Student: The target is a Nudix hydrolase domain-containing protein from the Microgenomates group, possibly just one domain of it.

Target sequence: MILGSVLHIDAIGEKDLAVIPRKDLFDGEYWSGMRKMKEDVLLKLLSHYMIFRDRTEELEKDESLKQIIPYFLIKKDGKYLTARRKNTGGETRLHGGRLIGFGGHLRAEDIKGTMAEWLKREFDEEIETKTILGISFLGIVNHDGEEDRGVGKVHMGLVFEIEVEGKTIIKEIDKFEKEEFLPLKSLEKKKSEMEQWSKLVLEFLIDN

Starting minibinder: MSSEEDEEKEELLERMEEEAIEFLEFMDGTDDEEAVKEKFEKIKKKLGLTPGQGYLFFLVLLIEYNKFLRLRRRRR

Predicted starting complex, target first:
């Protein structure tokens, strides 16, 4: 449960978690990396095969089901928002890693309130309306093809890139530190500090 | 296999897409954060969404928002 808690910062989805059977996703394949996917392919895949399960000990061990986690990259002026997780307790490995993506099990308040409130704030204020220039689905990040997969065996990430303009702030100061926007070249130098999904996503961004 | 289940899933997705567009237009037309929150909850009830289906709707909103932004830029 501890490693899964990093990817599930809030309790949204503690009941009726969205999952997809591995057999319907990639023919049951185990793999590590990030794969490009188009938006219409994603929506059809999810509409046909996504199912819902309560979060249980059984689910956290069931490799036949992948928990669906939106993973947001925030881009401004060609640079990506990056931060380091604060060490707030006994899980040093989970709380000390650098990331460029923010997991979708974040509560709406972790992303500036409910999804509706977040979209409204960014849309209505002239600066916030101008701060969302585009939202792109890039593909799926997955990490269960290696022995060090940990919770990756039951998770998969939907990688979205949100392009912003103007002031953009992470409101989760109790969970993150050293927030900054960095270009890919600078992020590449910090790859060894990164959590696994962030490493895989960064590699994808550099190669594409 | 079951074509009835597939049709129901596709119909729900189509309804989500329609409601997402309506929601985005509503959100664009007001400064009232509480009204936006109430509208979002009303749509979830209208569609009969489980919490998990709320995730799908959230994803639909993200995708439709990008289209909405493109349309706004064209109109200026």
């Amino acid at each position: 449960m501890i490693l899964g808690s990093v990817l599930h910062i809030d309790a949204i989805g503690e009941k009726d978690l969205a999952v997809i059977p591995r057999k319907d996703l990639f023919d049951g394949e185990y793999w590590s990396g990030m794969r490009k996917m188009k938006e219409d392919v994603l929506l059809k895949l999810l509409s046909h095969y996504m199912i819902f399960r309560d979060r249980t000990e059984e689910l956290e061990k069931d490799e036949s089901l992948k928990q669906i986690i939106p993973y947001f990259l925030i881009k401004k002026d060609g640079k990506y928002l990056t931060a380091r997780r604060k060490n707030t307790g006994g899980e040093t490995r989970l709380h000390g890693g650098r990331l460029i993506g923010f997991g979708g099990h974040l509560r709406a308040e972790d992303i500036k309130g409910t999804m509706a409130e977040w979209l409204k704030r960014e849309f209505d204020e002239e600066i916030e309306t101008k701060t969302i220039l585009g939202i792109s689905f890039l593909g799926i990040v997955n990490h269960d093809g290696e022995e060090d997969r940990g919770v990756g065996k039951v998770h998969m990430g939907l990688v979205f890139e949100i392009e912003v303009e103007g002031k953009t702030i992470i409101k989760e100061i109790d969970k993150f530190e050293k927030e900054e926007f960095l270009p890919l070249k600078s992020l590449e130098k910090k790859k060894s500090e990164m959590e696994q999904w962030s490493k895989l996503v960064l590699e994808f961004l550099i190669d594409n | 296999m079951s074509s009835e289940e597939d049709e129901e899933k596709e119909e729900l997705l189509e309804r989500m897409e329609e409601e997402a567009i309506e929601f985005l237009e509503f959100m664009d037309g007001t400064d009232d954060e509480e009204a936006v929150k109430e509208k979002f909850e009303k749509i979830k009830k209208k569609l009969g969404l489980t919490p998990g289906q709320g995730y799908l709707f959230f994803l639909v909103l993200l995708i439709e928002y990008n289209k909405f932004l493109r349309l706004r830029r064209r109109r200026r």

Tutor: Every structure and effect we discuss is a model's prediction, plausible but unverified by experiment.

Student: The first round is p.Glu10Lys + p.Leu62Phe. Binder Glu10 hydrogen-bonds to target His48, and Leu62 sits against target Phe72, Ile135 and Phe160. Is the result predicted to bind worse than the starting design?

Tutor: Yes, worse, so the start remains our baseline. No reliable binding pose emerges. Lysine cannot accept a hydrogen bond as glutamate can, and phenylalanine may crowd the hydrophobic patch; either could be responsible.

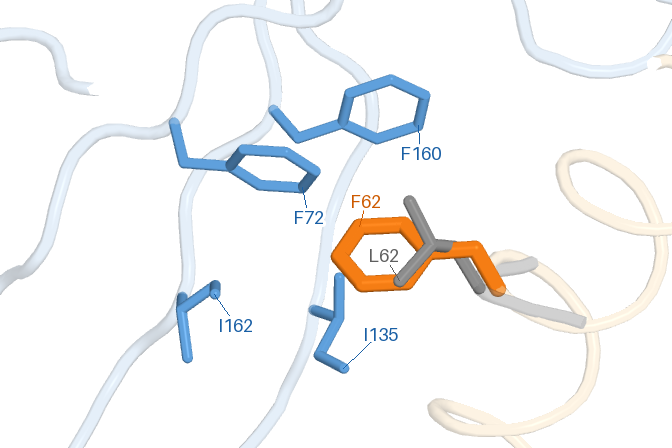
Binder p.Leu62Phe beside target Phe72, Ile135 and Phe160, with the old side chain gray, the new one orange and target residues blue. Throughout, dashed lines are the polar contacts of just the one model drawn; the text follows the consensus of the predictions, so the two can differ.

Student: Next is p.Asp6Gln + p.Pro51Arg. Binder Asp6 rests on target His48, and Pro51 grazes target Asp16. Keep, cut or indifferent?

Tutor: Indifferent; predicted binding is flat, and the baseline stands. Arg51 forms a salt bridge with Asp16, but Gln6 has no stable contact, and binder Phe23 and Phe40 leave target Ala116. Gains and losses may cancel.

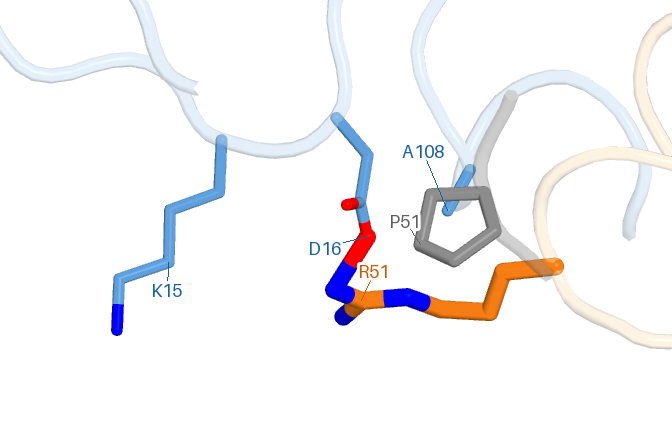
Binder p.Pro51Arg near target Lys15, Asp16 and Ala108.

Student: Binder Leu13 lies against target Leu43 and Ser47, while Asn66 touches target Ile135 and hydrogen-bonds to its backbone. What's the predicted outcome of p.Leu13Ala + p.Asn66Glu?

Tutor: A reduction, so we drop both. The pose becomes uncertain. Alanine offers less hydrophobic surface, and glutamate lacks asparagine's hydrogen-bond donor, so both are suspects.

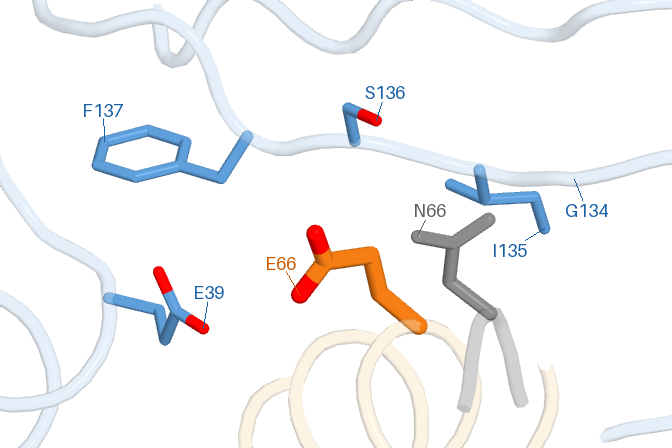
Binder p.Asn66Glu near target Glu39, Ile135 and Ser136.

Student: Binder Tyr65 leans on target Phe123 and Ile135, and Arg72 brushes Phe123. In which direction does p.Tyr65Asn + p.Arg72Ile push predicted binding?

Tutor: Sharply downward, and neither stays. Again there is no dependable pose. Removing a broad ring from a hydrophobic surface is the likelier cause, though this pairing cannot establish that.

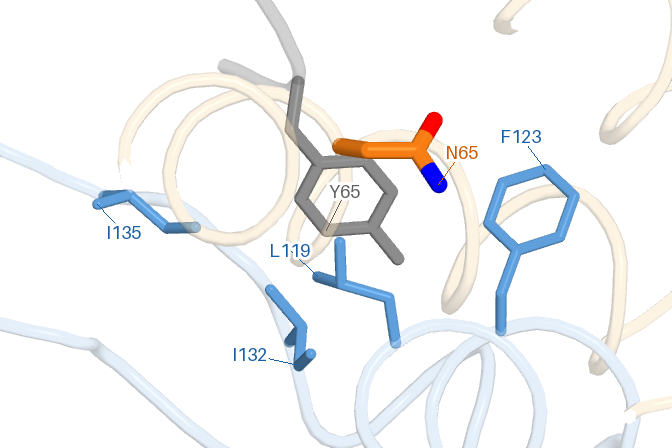
Binder p.Tyr65Asn, overlaid on the baseline pose, near target Phe123, Ile132 and Ile135.

Student: Binder Glu17 skims target Leu43, and Leu59 nestles against target Leu158 and Phe160. Is binding expected to be worse after p.Glu17Lys + p.Leu59Ile?

Tutor: No, it is predicted to be better, making this the baseline. Lys17 still only skims Leu43, while Ile59 meets target Leu46 and Phe160. Binder Leu61 loses target Met115, and Leu62 loses target Ile135. Isoleucine's shape may fit better, or lysine may suit the nearby target Asp40; we cannot divide the credit.

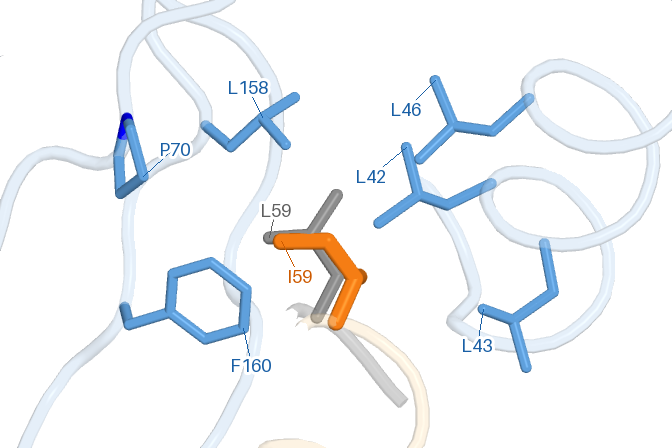
Binder p.Leu59Ile among target Leu46, Leu158 and Phe160.

Student: Binder Leu61 now makes only glancing contact with target Leu119. What's your call on p.Leu61Val?

Tutor: Keep; predicted binding improves greatly, and the baseline moves here. Val61 merely grazes target Leu3. Binder Tyr65 picks up target Ile132 as Leu69 leaves it, and Phe40 and Asn66 lose some packing. These contacts don't explain so large a gain.

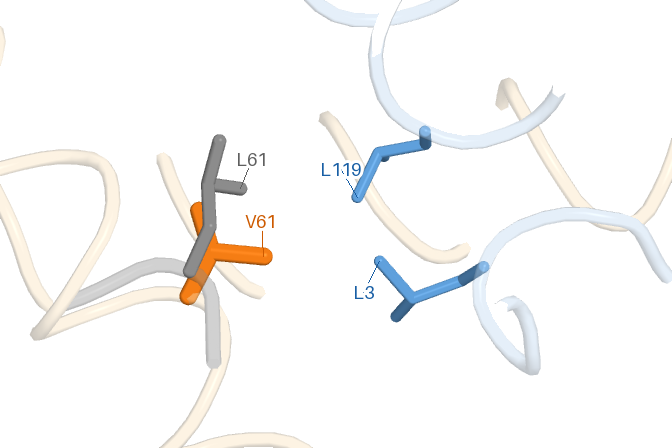
Binder p.Leu61Val near target Leu3 and Leu119.

Student: Binder Leu69, on the third helix, rests against target Leu133. What does the model expect from p.Leu69Gly?

Tutor: A large reduction in predicted binding, so leucine stays. Gly69 has no lasting contact and the binder shifts. Binder Asn66 swaps its backbone hydrogen bond to target Ile135 for simple packing, while Tyr65 bonds to target Ile132's backbone. Glycine probably both removes a hydrophobic anchor and loosens the helix.

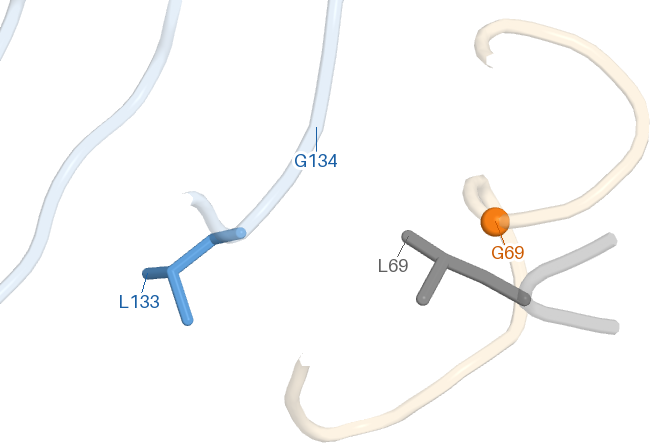
Binder p.Leu69Gly beside target Leu133 and Gly134.

Student: Binder Asp6 contacts target His48, and Gly52 hardly reaches target Met50 and Phe52. Which way does p.Asp6Gln + p.Gly52Val move predicted binding?

Tutor: Upward, and both join the baseline. Gln6 stays against His48, while Val52 covers target Met50, Ile51 and Phe52. Valine probably fills a hydrophobic gap. Gln6 was part of a neutral pair earlier, which points toward valine without proving it.

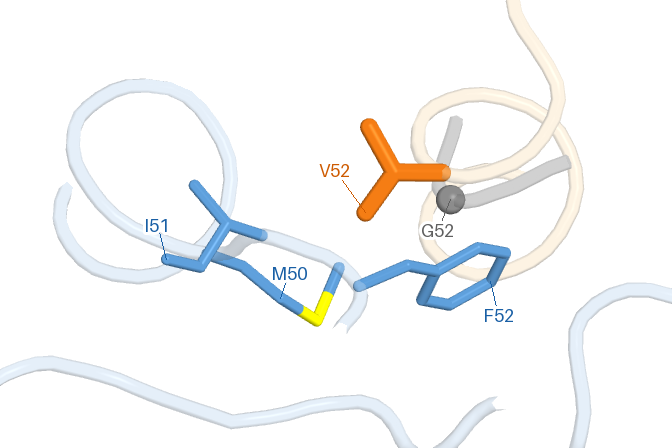
Binder p.Gly52Val beside target Met50, Ile51 and Phe52.

Student: Binder Leu24 has no consistent target partner, and Lys37 brushes target Lys112 and Thr114. Does p.Leu24Tyr + p.Lys37Arg make predicted binding worse?

Tutor: No, about the same, so the baseline holds. Tyr24 finds no partner either, and Arg37 just grazes target His8. Elsewhere, binder Phe40 gains target Ile9, but Glu33 loses its salt bridge to target Lys120. Both mutated sites seem peripheral.

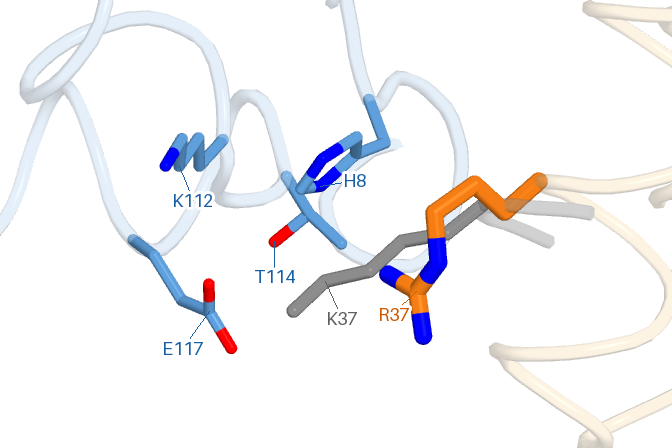
Binder p.Lys37Arg near target His8, Lys112 and Thr114.

Student: Binder Met27 currently has no stable contact, while Leu62 presses on target Phe72 and Phe160. Keep, cut or indifferent on p.Met27His + p.Leu62Ile?

Tutor: Cut; predicted binding worsens. His27 hydrogen-bonds to target Ser5's backbone, and Ile62 trades Phe72 for target Ile135. Binder Lys17 loses a salt bridge to target Asp40, and Tyr55 loses a hydrogen bond to target Ile68's backbone. Isoleucine's earlier branch may fit this patch poorly, though histidine could share the blame.

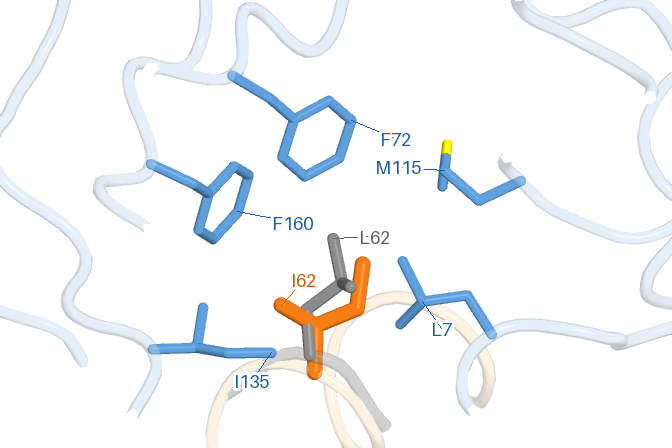
Binder p.Leu62Ile among target Phe72, Ile135 and Phe160.

Student: Besides that bond to Ile68, binder Tyr55 touches target Ala18, Met50, Phe52 and Leu106, and Lys17 pairs with target Asp40. What's the predicted outcome of p.Lys17Gly + p.Tyr55His?

Tutor: A steep reduction; both are discarded. The pose shifts, Gly17 loses touch, and His55 contacts only target Phe52 and Met115. The smaller ring probably cannot both fill the site and reach the backbone, and the lost salt bridge may add to the cost.

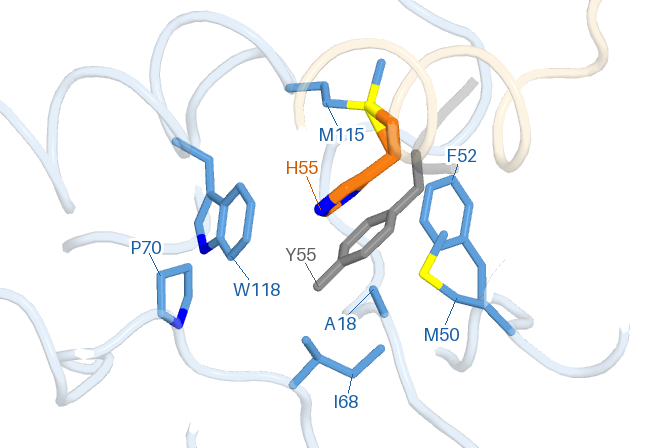
Binder p.Tyr55His among target Ala18, Met50, Phe52, Ile68 and Met115.

Student: Binder Pro51 lies on target Phe52, and Tyr65 spans target Ile132, Gly134 and Ile135. Where does p.Pro51Arg + p.Tyr65Phe push predicted binding?

Tutor: Essentially nowhere, so we keep the baseline. Arg51 retains Phe52 and again pairs with target Asp16, while Phe65 holds both isoleucines. Binder Tyr55 loses its backbone hydrogen bond. Alongside the asparagine round, this suggests the ring at 65 matters more than the hydroxyl.

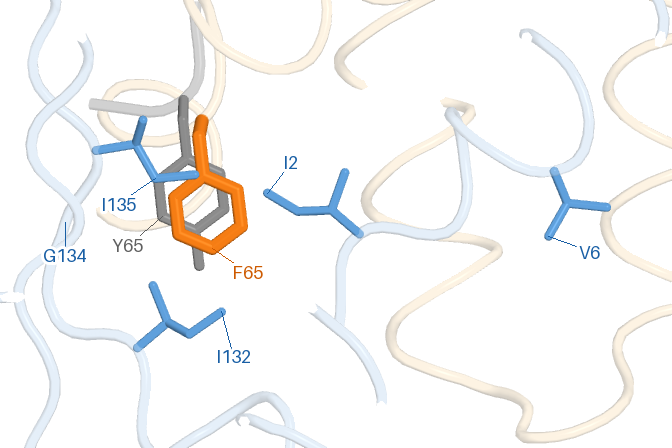
Binder p.Tyr65Phe beside target Ile132, Gly134 and Ile135.

Student: Binder Lys9 touches target His48 and hydrogen-bonds to its backbone; Leu62 sits on target Phe72 and Phe160. Is predicted binding worse with p.Lys9Met + p.Leu62Tyr?

Tutor: Yes, much worse, and neither is retained. Met9 rests on target Ser47 instead, and binder Glu10 also loses its His48 bond. Tyr62 keeps both phenylalanines, adds target Val6, Leu7 and Ile135, and hydrogen-bonds to Val6's backbone. Those additions may not repay the lost His48 bonds, or the ring may be too bulky.

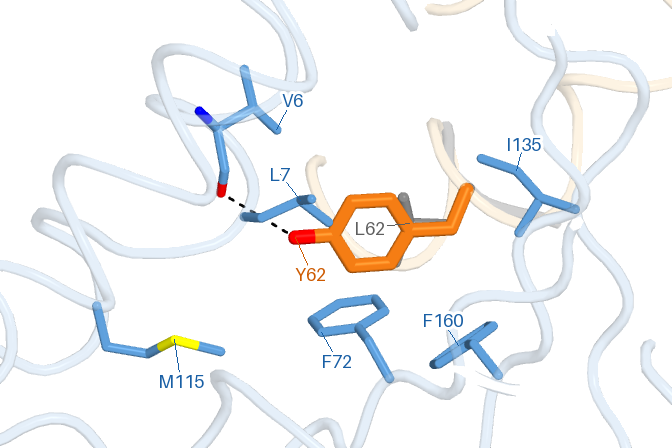
Binder p.Leu62Tyr among target Val6, Leu7, Phe72, Ile135 and Phe160.

Student: Binder Asp28 makes no persistent contact, and Asn66 hydrogen-bonds to target Ile135's backbone. What's the call on p.Asp28Ser + p.Asn66Tyr?

Tutor: Cut; predicted binding worsens greatly. Ser28 also lacks a partner, and Tyr66 lies against Ile135 without the hydrogen bond. Binder Glu33 loses target Lys120 too. As with the glutamate variant, the likely lesson is that this backbone site suits a short amide, though neither mutation appears alone.

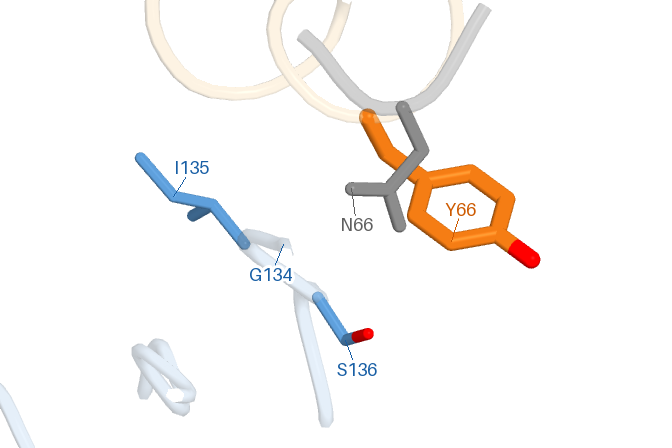
Binder p.Asn66Tyr beside target Gly134, Ile135 and Ser136.

Student: Binder Val52 covers target Met50, Ile51 and Phe52. What outcome is predicted for p.Val52Glu?

Tutor: A reduction in binding, so valine remains. Glu52 keeps Ile51 and Phe52 but loses Met50, the pose shifts, and binder Glu10 lets go of target His48. A carboxylate is probably costly to bury against this nonpolar surface.

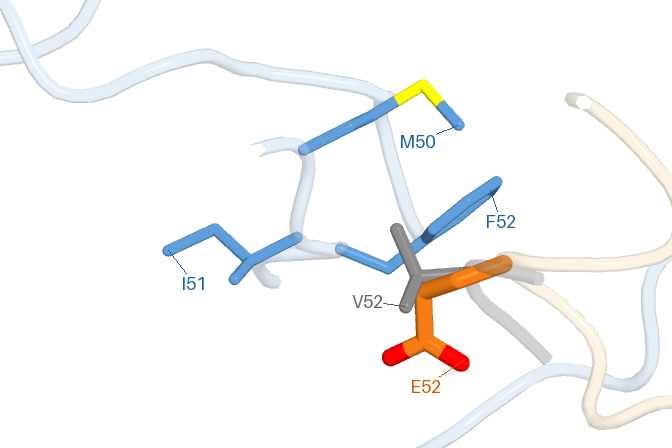
Binder p.Val52Glu beside target Met50, Ile51 and Phe52.

Student: Which design comes out best overall?

Tutor: The one carrying p.Asp6Gln + p.Glu17Lys + p.Gly52Val + p.Leu59Ile + p.Leu61Val. It is predicted to bind far better than the start, with a confidently modelled interface.

Its sequence is: MSSEEQEEKEELLERMKEEAIEFLEFMDGTDDEEAVKEKFEKIKKKLGLTPVQGYLFFIVVLIEYNKFLRLRRRRR

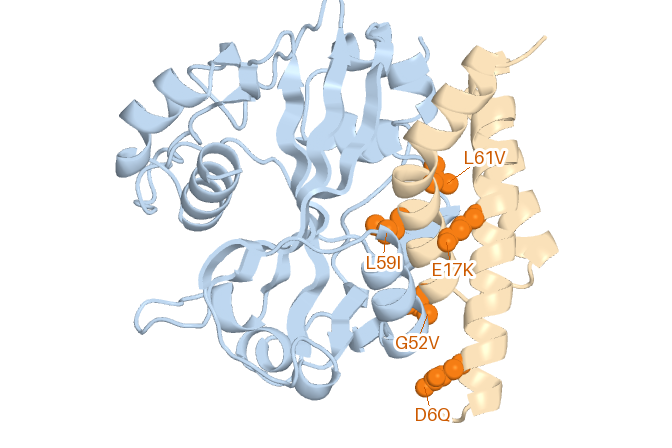
The final complex, with the target pale blue, the binder pale orange and side chains that differ from the start as orange spheres.

Student: What does this target want from a binder?

Tutor: The predictions favor a largely hydrophobic third helix. That means binder Val52 on target Met50 through Phe52, Ile59 on target Leu46, Leu62 on target Phe72 and Phe160, an aromatic ring at 65 over target Ile132 and Ile135, and Leu69 on target Leu133. Valine also beats leucine at binder position 61, for unclear reasons.

They also favor well-placed polar partners. Binder Tyr55 combines hydrophobic packing with a bond to target Ile68's backbone, and Asn66 bonds to target Ile135's backbone. On the first helix, Lys9 and Glu10 hold target His48, Lys17 pairs with target Asp40, and the nonpolar Leu13 covers target Leu43.

They disfavor glutamate at binder position 52 and glycine at 69. Less certainly, since those mutations come in pairs, they argue against replacing Leu62 or Asn66, or shrinking the rings at 55 and 65. An added salt bridge or a larger contact patch is no guarantee of better predicted binding.